Working through a two-helix minibinder against a PD(D/E)XK endonuclease domain protein

The most distinctive residue at this site is an arginine at the start of an exposed strand: a positive charge among mostly greasy neighbours, with strand backbone beside it. The target is a PD(D/E)XK endonuclease domain-containing protein from Pseudomonadota, and the binder is an 82-residue minibinder. Every structure and outcome below was computed, not measured, so none of it is experimental evidence of binding.

Target sequence: MNETTTGLIGEYIAAAAILGLGWRVSMAQQDRVDMVAWYGQDFIRVQAKTASLLDNSNRRSPSHHFQLGHGCKTKKLPTQDDYDVLCLVSPDARRVLFMPVTSVRQYTMRLQPSRFTPEAETDSWDKAVAIVMETRR
Starting binder, the first template: QEYSLKELKEIFKFLSEVFKRMKKKIKRRLKKLAKEGGSKKNPERRKRDKLLLKLVKIMDKKMRKAMKKLIKEKKKKEKKKQ

In silico complex, binder last:
Amino acid sequence: MNETTTGLIGEYIAAAAILGLGWRVSMAQQDRVDMVAWYGQDFIRVQAKTASLLDNSNRRSPSHHFQLGHGCKTKKLPTQDDYDVLCLVSPDARRVLFMPVTSVRQYTMRLQPSRFTPEAETDSWDKAVAIVMETRR
Amino acid sequence: QEYSLKELKEIFKFLSEVFKRMKKKIKRRLKKLAKEGGSKKNPERRKRDKLLLKLVKIMDKKMRKAMKKLIKEKKKKEKKKQ
């Protein structure tokens, strides 16, 4: 597990969000899986990606930047072999957004901070999980 | 960008409050189930809530340990840069 300050903070924000949604969470010690969420017999492997804190010194509308690929020289997109659900963390909003790994089609992503709302957090989890479960059938 | 000491303390306070509320909510549910004589028809709900409370307590303890360490390390780094 990478123990950078930003990453560690993001993992706990993500874990708190998933626990708040009623799912159980265990932290993982695996390369691309930060935690496992479960409910009944359903298990979801989750990776958290945490944006840097926003710099408000520029008056333009700042956005969160996320690095979604892996690898140093030759970047690769994640697949279902890596994890099930991506958790995008905004430390500024203290909230997250979820997406199924099958929706990750870019190496980077920009998201406006306004996207990180309580309703979006719940909605994105439900949608991501539904897609993962459909893929497994 | 690195987190400032103030920002780390604010995040720690936020997470502490979140875990505290979760523990309270689960404890209230368990207390209610105990009053109802531990309904014979659904012992699994009580099991699930007991497990959830245990996991929230473990996560809270890990979170607190990690955040206190980050804050302590940030204080040391700020001293050395001065």

That arginine is target R24. Next to it lies a target helix with a nonpolar face (L8, I9, Y12, L19), and beyond that a loop patch at L53 and P91, with a second arginine, R94, close by. The binder covers this with a short N-terminal loop and two helices. Each candidate below was compared with the template of the moment.

1. The substitutions were L to H at position 8 and V to F at position 56, and together they were predicted to weaken binding to the target by a large margin. The template stayed as it was. In helix 1, L8 had only grazed target T5 and I9; in helix 2, V56 had sat against target L19. Neither new side chain was placed reliably. A polar histidine probably suits the greasy surface near I9 poorly, but the two effects can't be separated.

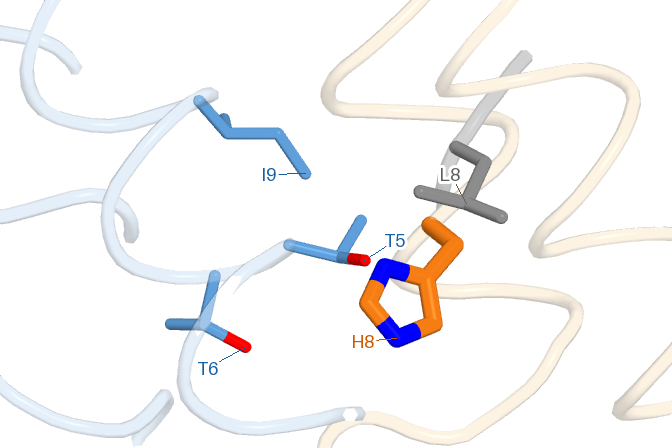
Binder position 8 with L (gray) changed to H (orange), near target residues T5, T6 and I9 (blue). Only one of the repeated predictions is pictured each time, with dashes for its possible hydrogen bonds; the text follows the consensus of the predictions, so the two can differ.

2. The model said that Y to Q at position 3 with F to W at position 14 weakened the interface with the target. The template was kept. Y3, in the binder's loop, had covered target T5, T6, I9, L53 and P91, while F14 in helix 1 lay against target R94. Both replacements lost a dependable position. Glutamine has no aromatic ring to spread over that patch, which may be part of the reason; the tryptophan's share is unknown.

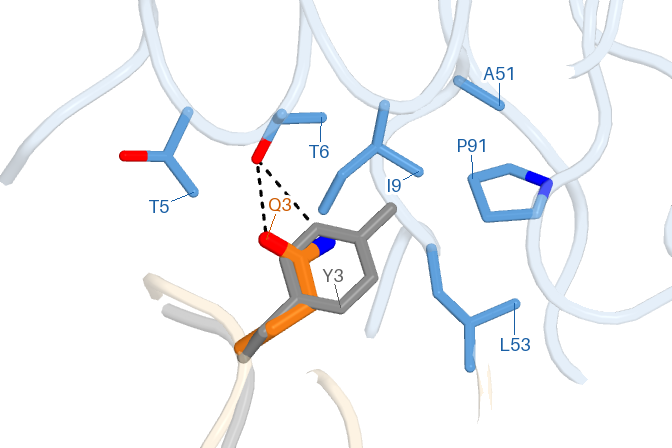
Y3Q in the binder, with target residues T5, T6, I9, A51, L53 and P91.

3. With Q to H at position 1 and M to I at position 22, the template was predicted to be clearly outperformed as a binder of the target, by a large margin. Both substitutions were carried forward. Q1 had merely brushed target S52, whereas H1 rested on L53. In helix 1, I22 kept M22's contact with target L19 and added G20. The histidine ring probably offers L53 a better surface than glutamine did, though the pair doesn't show which change mattered more.

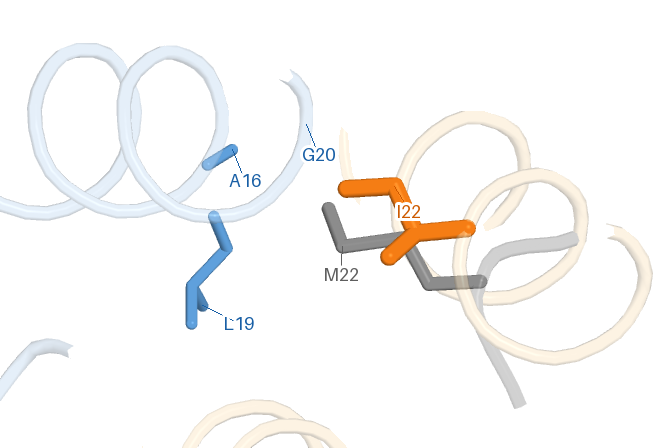
M22I in binder helix 1, with target residues A16, L19 and G20.

4. Due to E to K at position 10, the interaction was predicted to be badly undermined. The template did not change. E10, in helix 1, had formed a salt bridge with target R94 in the starting model and sat only lightly against it in the current one. K10 had no reliable placement. This was a single substitution, so the likely reason is simple: it put a positive charge near another positive charge.

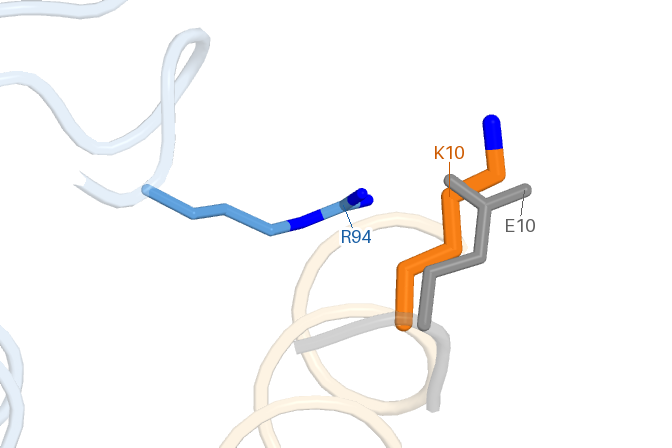
E10K in binder helix 1, with target residue R94.

5. Entry: variant. Change: L to F at position 15. Predicted verdict: strongly destabilizing for binding, so the template stayed. L15, in helix 1, had nestled against target Y12 and I13. F15 kept both and added I9, but elsewhere binder Y3 and E7 came away from L53, and F19 from L19. The larger ring perhaps crowded a spot that leucine fitted, costing more around it than it gained.

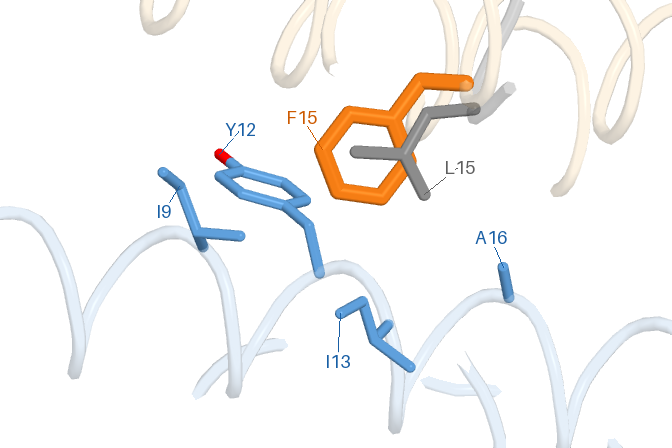
L15F in binder helix 1, with target residues I9, Y12, I13 and A16.

6. F to S at position 14 and L to I at position 52 were together predicted to weaken binding to the target by a large margin. Neither was kept. S14 still touched target R94, and I52 in helix 2 reached L19 and W23 as well as the G22 and R24 that L52 had met. Meanwhile H1 and E7 lost L53, and L15 lost Y12. Serine offers far less nonpolar surface than phenylalanine, a possible factor, but the local contacts alone don't account for the drop.

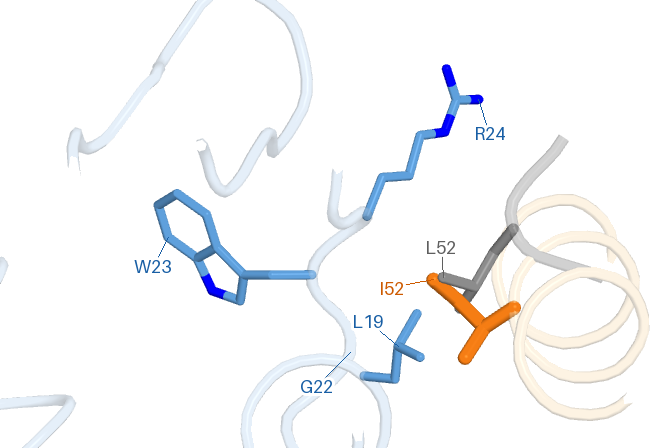
L52I in binder helix 2, with target residues L19, G22, W23 and R24.

7. The model said that V to L at position 18 weakened the interface with the target substantially. The template was retained. V18, in helix 1, had just skimmed target A16. L18 pressed on A16 more fully, and so did I22, yet F19 and I22 both lost L19 and E7 lost L53. The extra bulk may have shifted its neighbours off better positions.

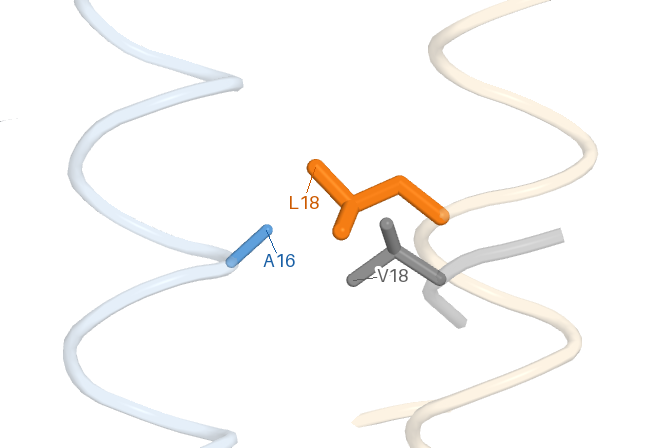
V18L in binder helix 1, with target residue A16.

8. With E to K at position 7 and L to N at position 15, the template was predicted to remain much the better binder of the target. It went forward unaltered. E7 had lain along target L53, and L15 against Y12 and I13; neither replacement settled into a trustworthy position. Asparagine's polar amide is probably a poor partner for I13, but K7 changed at the same time, so the blame can't be divided.

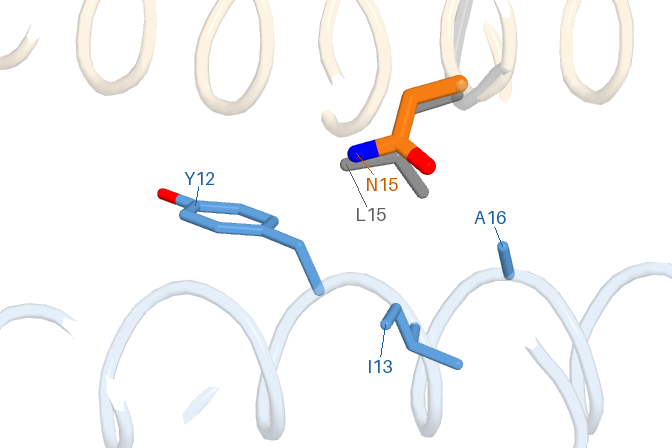
L15N, with the variant laid onto the earlier design's pose, beside target residues Y12, I13 and A16.

9. Due to Y to N at position 3 and M to R at position 63, the interaction was predicted to be severely undermined. The template held. Y3 had covered target T5, T6, I9 and L53, and M63 in helix 2 had sat on Y12. Neither N3 nor R63 had a clear place in the model. Both substitutions traded broad or greasy surface for something more polar, a plausible cause, though not one that can be pinned on either.

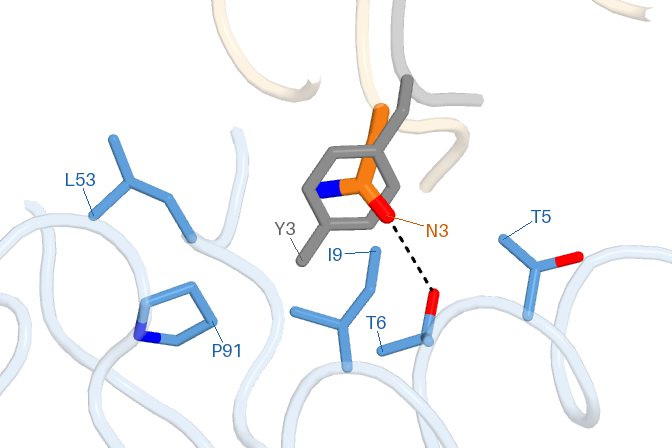
Y3N in the binder, with target residues T5, T6, I9, L53 and P91.

10. Entry: variant. Change: H to V at position 1 and M to V at position 67. Predicted verdict: strongly destabilizing for binding, and the template was unchanged. V1 only grazed target S52, L53 and D55, where H1 had rested firmly on L53. In helix 2, V67 kept just a light touch on I9, and M59 lost A15 and V25. Valine is shorter than methionine, which may explain the weaker reach to I9.

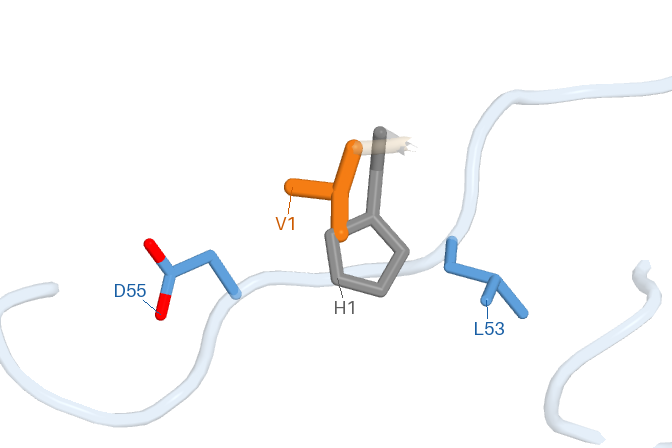
H1V in the binder loop, with target residues L53 and D55.

11. I to L at position 22 and A to W at position 66 were together predicted to weaken binding to the target by a large margin. Neither was adopted. I22 had met target L19 and G20, and A66 in helix 2 had met Y12. Both new side chains lacked a dependable pose. Tryptophan is far bulkier than alanine and may not have fitted, but the leucine could also have contributed.

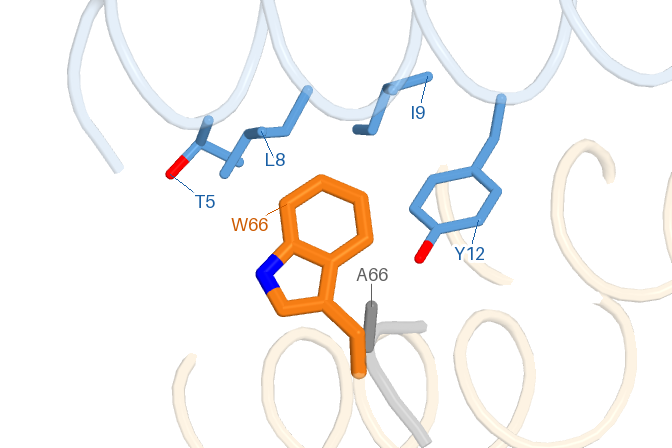
A66W in binder helix 2, with target residues T5, L8, I9 and Y12.

12. The model said that F to L at position 14 with K to R at position 25 weakened the interface with the target. The template remained. L14 touched target P91 as well as R94, R25 gained G20 and a hydrogen bond to T122, and binder E17 formed a salt bridge with R94. Against that, H1 and E7 lost L53, and L15 lost Y12. The contacts don't clearly explain the result.

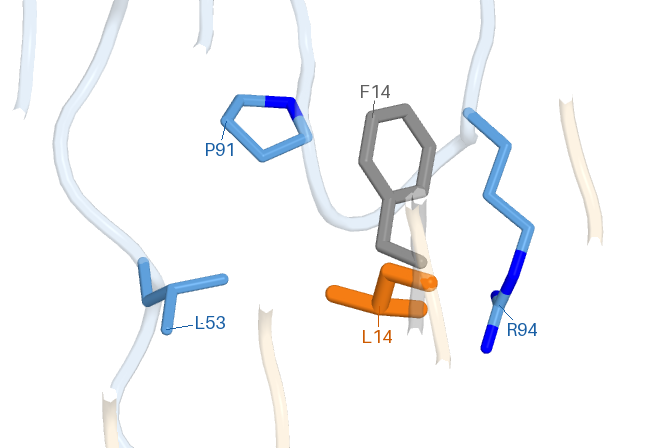
F14L, with the old binder laid onto the new pose, beside target residues L53, P91 and R94.

13. With V to A at position 56, the template was predicted to be outperformed as a binder of the target. A56 was carried forward. It still rested on target L19, as V56 had. Nearby, R48 regained a hydrogen bond from its own backbone to R24, and M59 added S26, while R48 lost Y39. This was a lone substitution, so the gain belongs to it; the smaller side chain perhaps let helix 2 settle better.

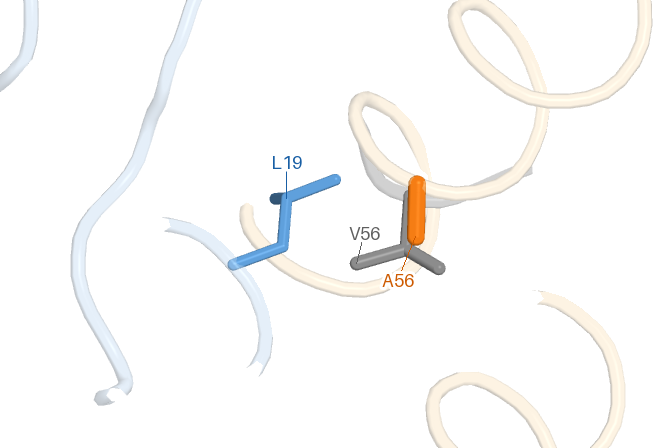
V56A in binder helix 2, with target residue L19.

14. Due to R to Y at position 48 and L to D at position 55, the interaction was predicted to be reinforced. Both became part of the template. R48 had held its positive charge close to target R24. Y48's side chain instead hydrogen-bonded to the backbone of G22 and R24 and lay on Y39. D55 gave up L55's contact with W38 but gained a salt bridge with R24 and a side-chain hydrogen bond to the backbone of V25. Replacing like charge with opposite charge is the likely theme, though the two shares are unresolved.

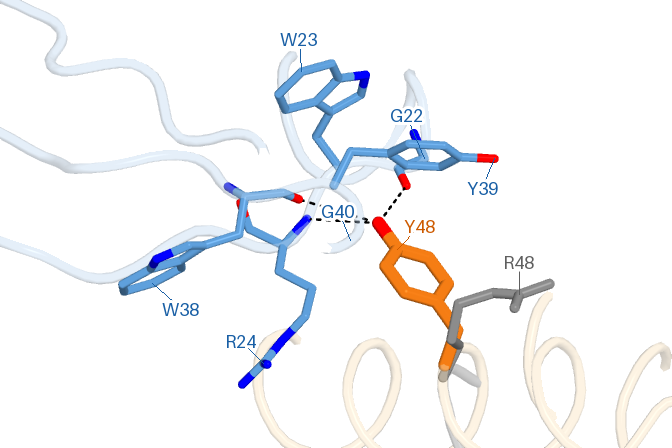
R48Y in binder helix 2, with target residues G22, W23, R24, W38, Y39 and G40.

15. Entry: variant. Change: E to W at position 7 and A to M at position 66. Predicted verdict: roughly neutral for binding, so the template stayed. W7 spread over target T6, I9, L53 and P91, and M66 added I9 to L8 and Y12. Y3, however, lost T6, I9 and L53. The broad tryptophan may simply have taken over surface that Y3 already covered.

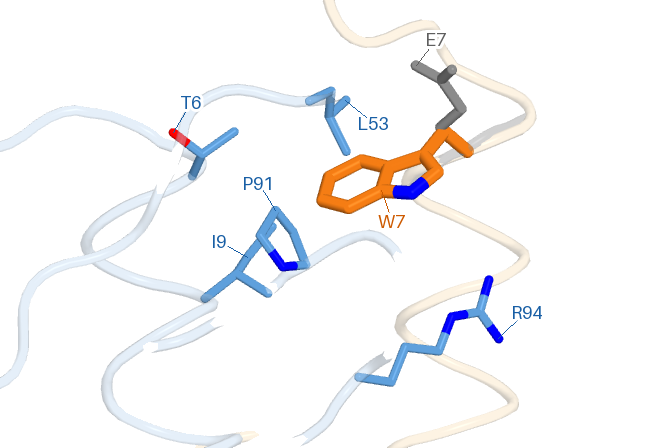
E7W in binder helix 1, with target residues T6, I9, L53, P91 and R94.

16. L to M at position 52 and M to L at position 59 were together predicted to leave binding to the target about unchanged. The template was kept. M52 picked up target L19 but lost R24; L59 kept L19, V25 and M27 but lost Y12, A15 and S26. The backbone hydrogen bond from K62 to Y12 also went. Both swaps exchange one flexible, nonpolar side chain for another, which may be why little changed.

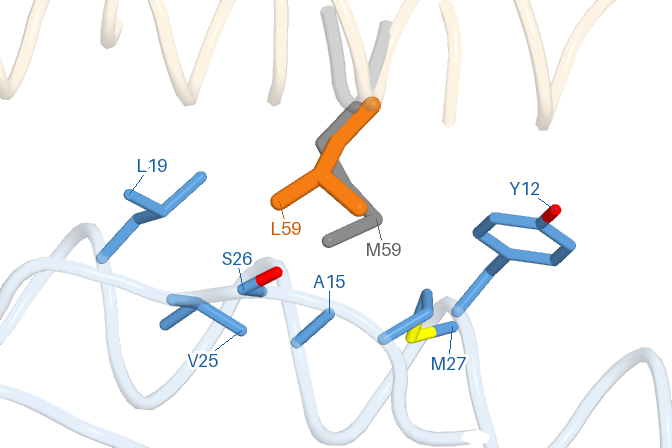
M59L in binder helix 2, with target residues Y12, A15, L19, V25, S26 and M27.

17. The model said that L to K at position 15 weakened the interface with the target by a wide margin. The template stood. K15 still touched I13 and reached I9, but lost Y12; Y3 and E7 lost L53, and Y48 lost its hydrogen bond to the backbone of R24. A charged lysine is probably a poor match for this largely nonpolar spot.

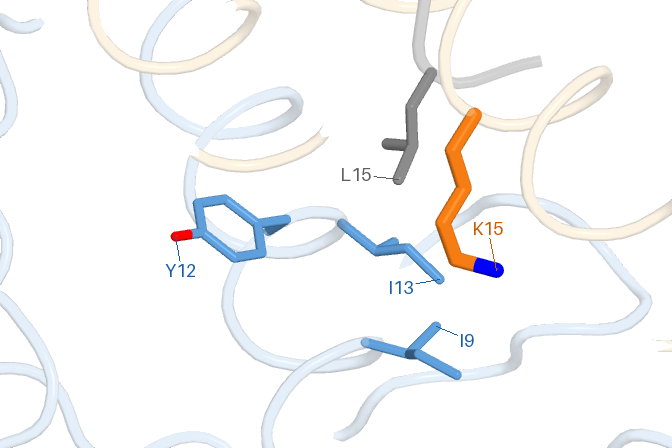
L15K in binder helix 1, with target residues I9, Y12 and I13.

The best design overall was therefore the candidate 14 template, with H1, I22, Y48, D55 and A56. It was predicted to be far better than the start.

Final binder sequence: HEYSLKELKEIFKFLSEVFKRIKKKIKRRLKKLAKEGGSKKNPERRKYDKLLLKDAKIMDKKMRKAMKKLIKEKKKKEKKKQ

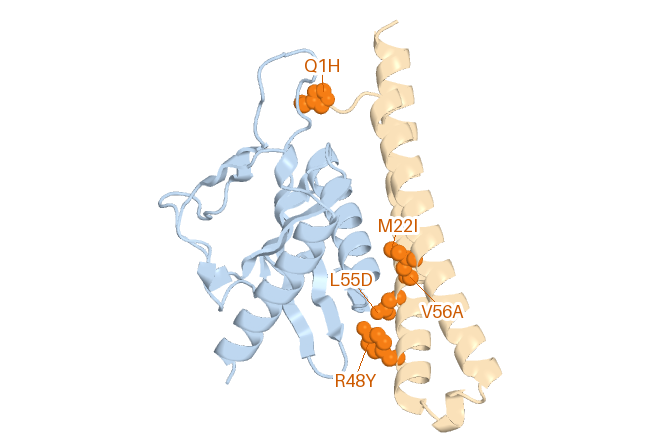
The whole final complex, with the target in pale blue, the binder in pale orange and the side chains that differ from the start as orange spheres.

What this target wants from a binder, as far as the predictions go: around R24, they favor an acid at position 55 and a tyrosine at 48, tested only as a pair, over a greasy and a positively charged residue. Near R94, keep E10 and avoid lysine.

Against the target helix, position 15 wants leucine: phenylalanine and lysine each failed alone, and asparagine failed in company. Position 18 favors valine over leucine. Position 56 favors alanine over valine, and phenylalanine did badly there alongside L8H. Methionine is favored at 63 and 67, and isoleucine at 22, all from paired tests. Position 66 seems to accept alanine or methionine, but perhaps not tryptophan. Leucine and methionine look interchangeable at 52 and 59, at least when swapped together.

At the L53 patch, the predictions favor tyrosine at 3 and histidine at 1, and phenylalanine at 14 beside R94, though every test of these came with a partner. In general, avoid polar or charged replacements on the greasy helix face, positive charge near the arginines, and added bulk where a small side chain already fits. New contacts alone are a poor guide: several candidates gained some and were still predicted to bind worse.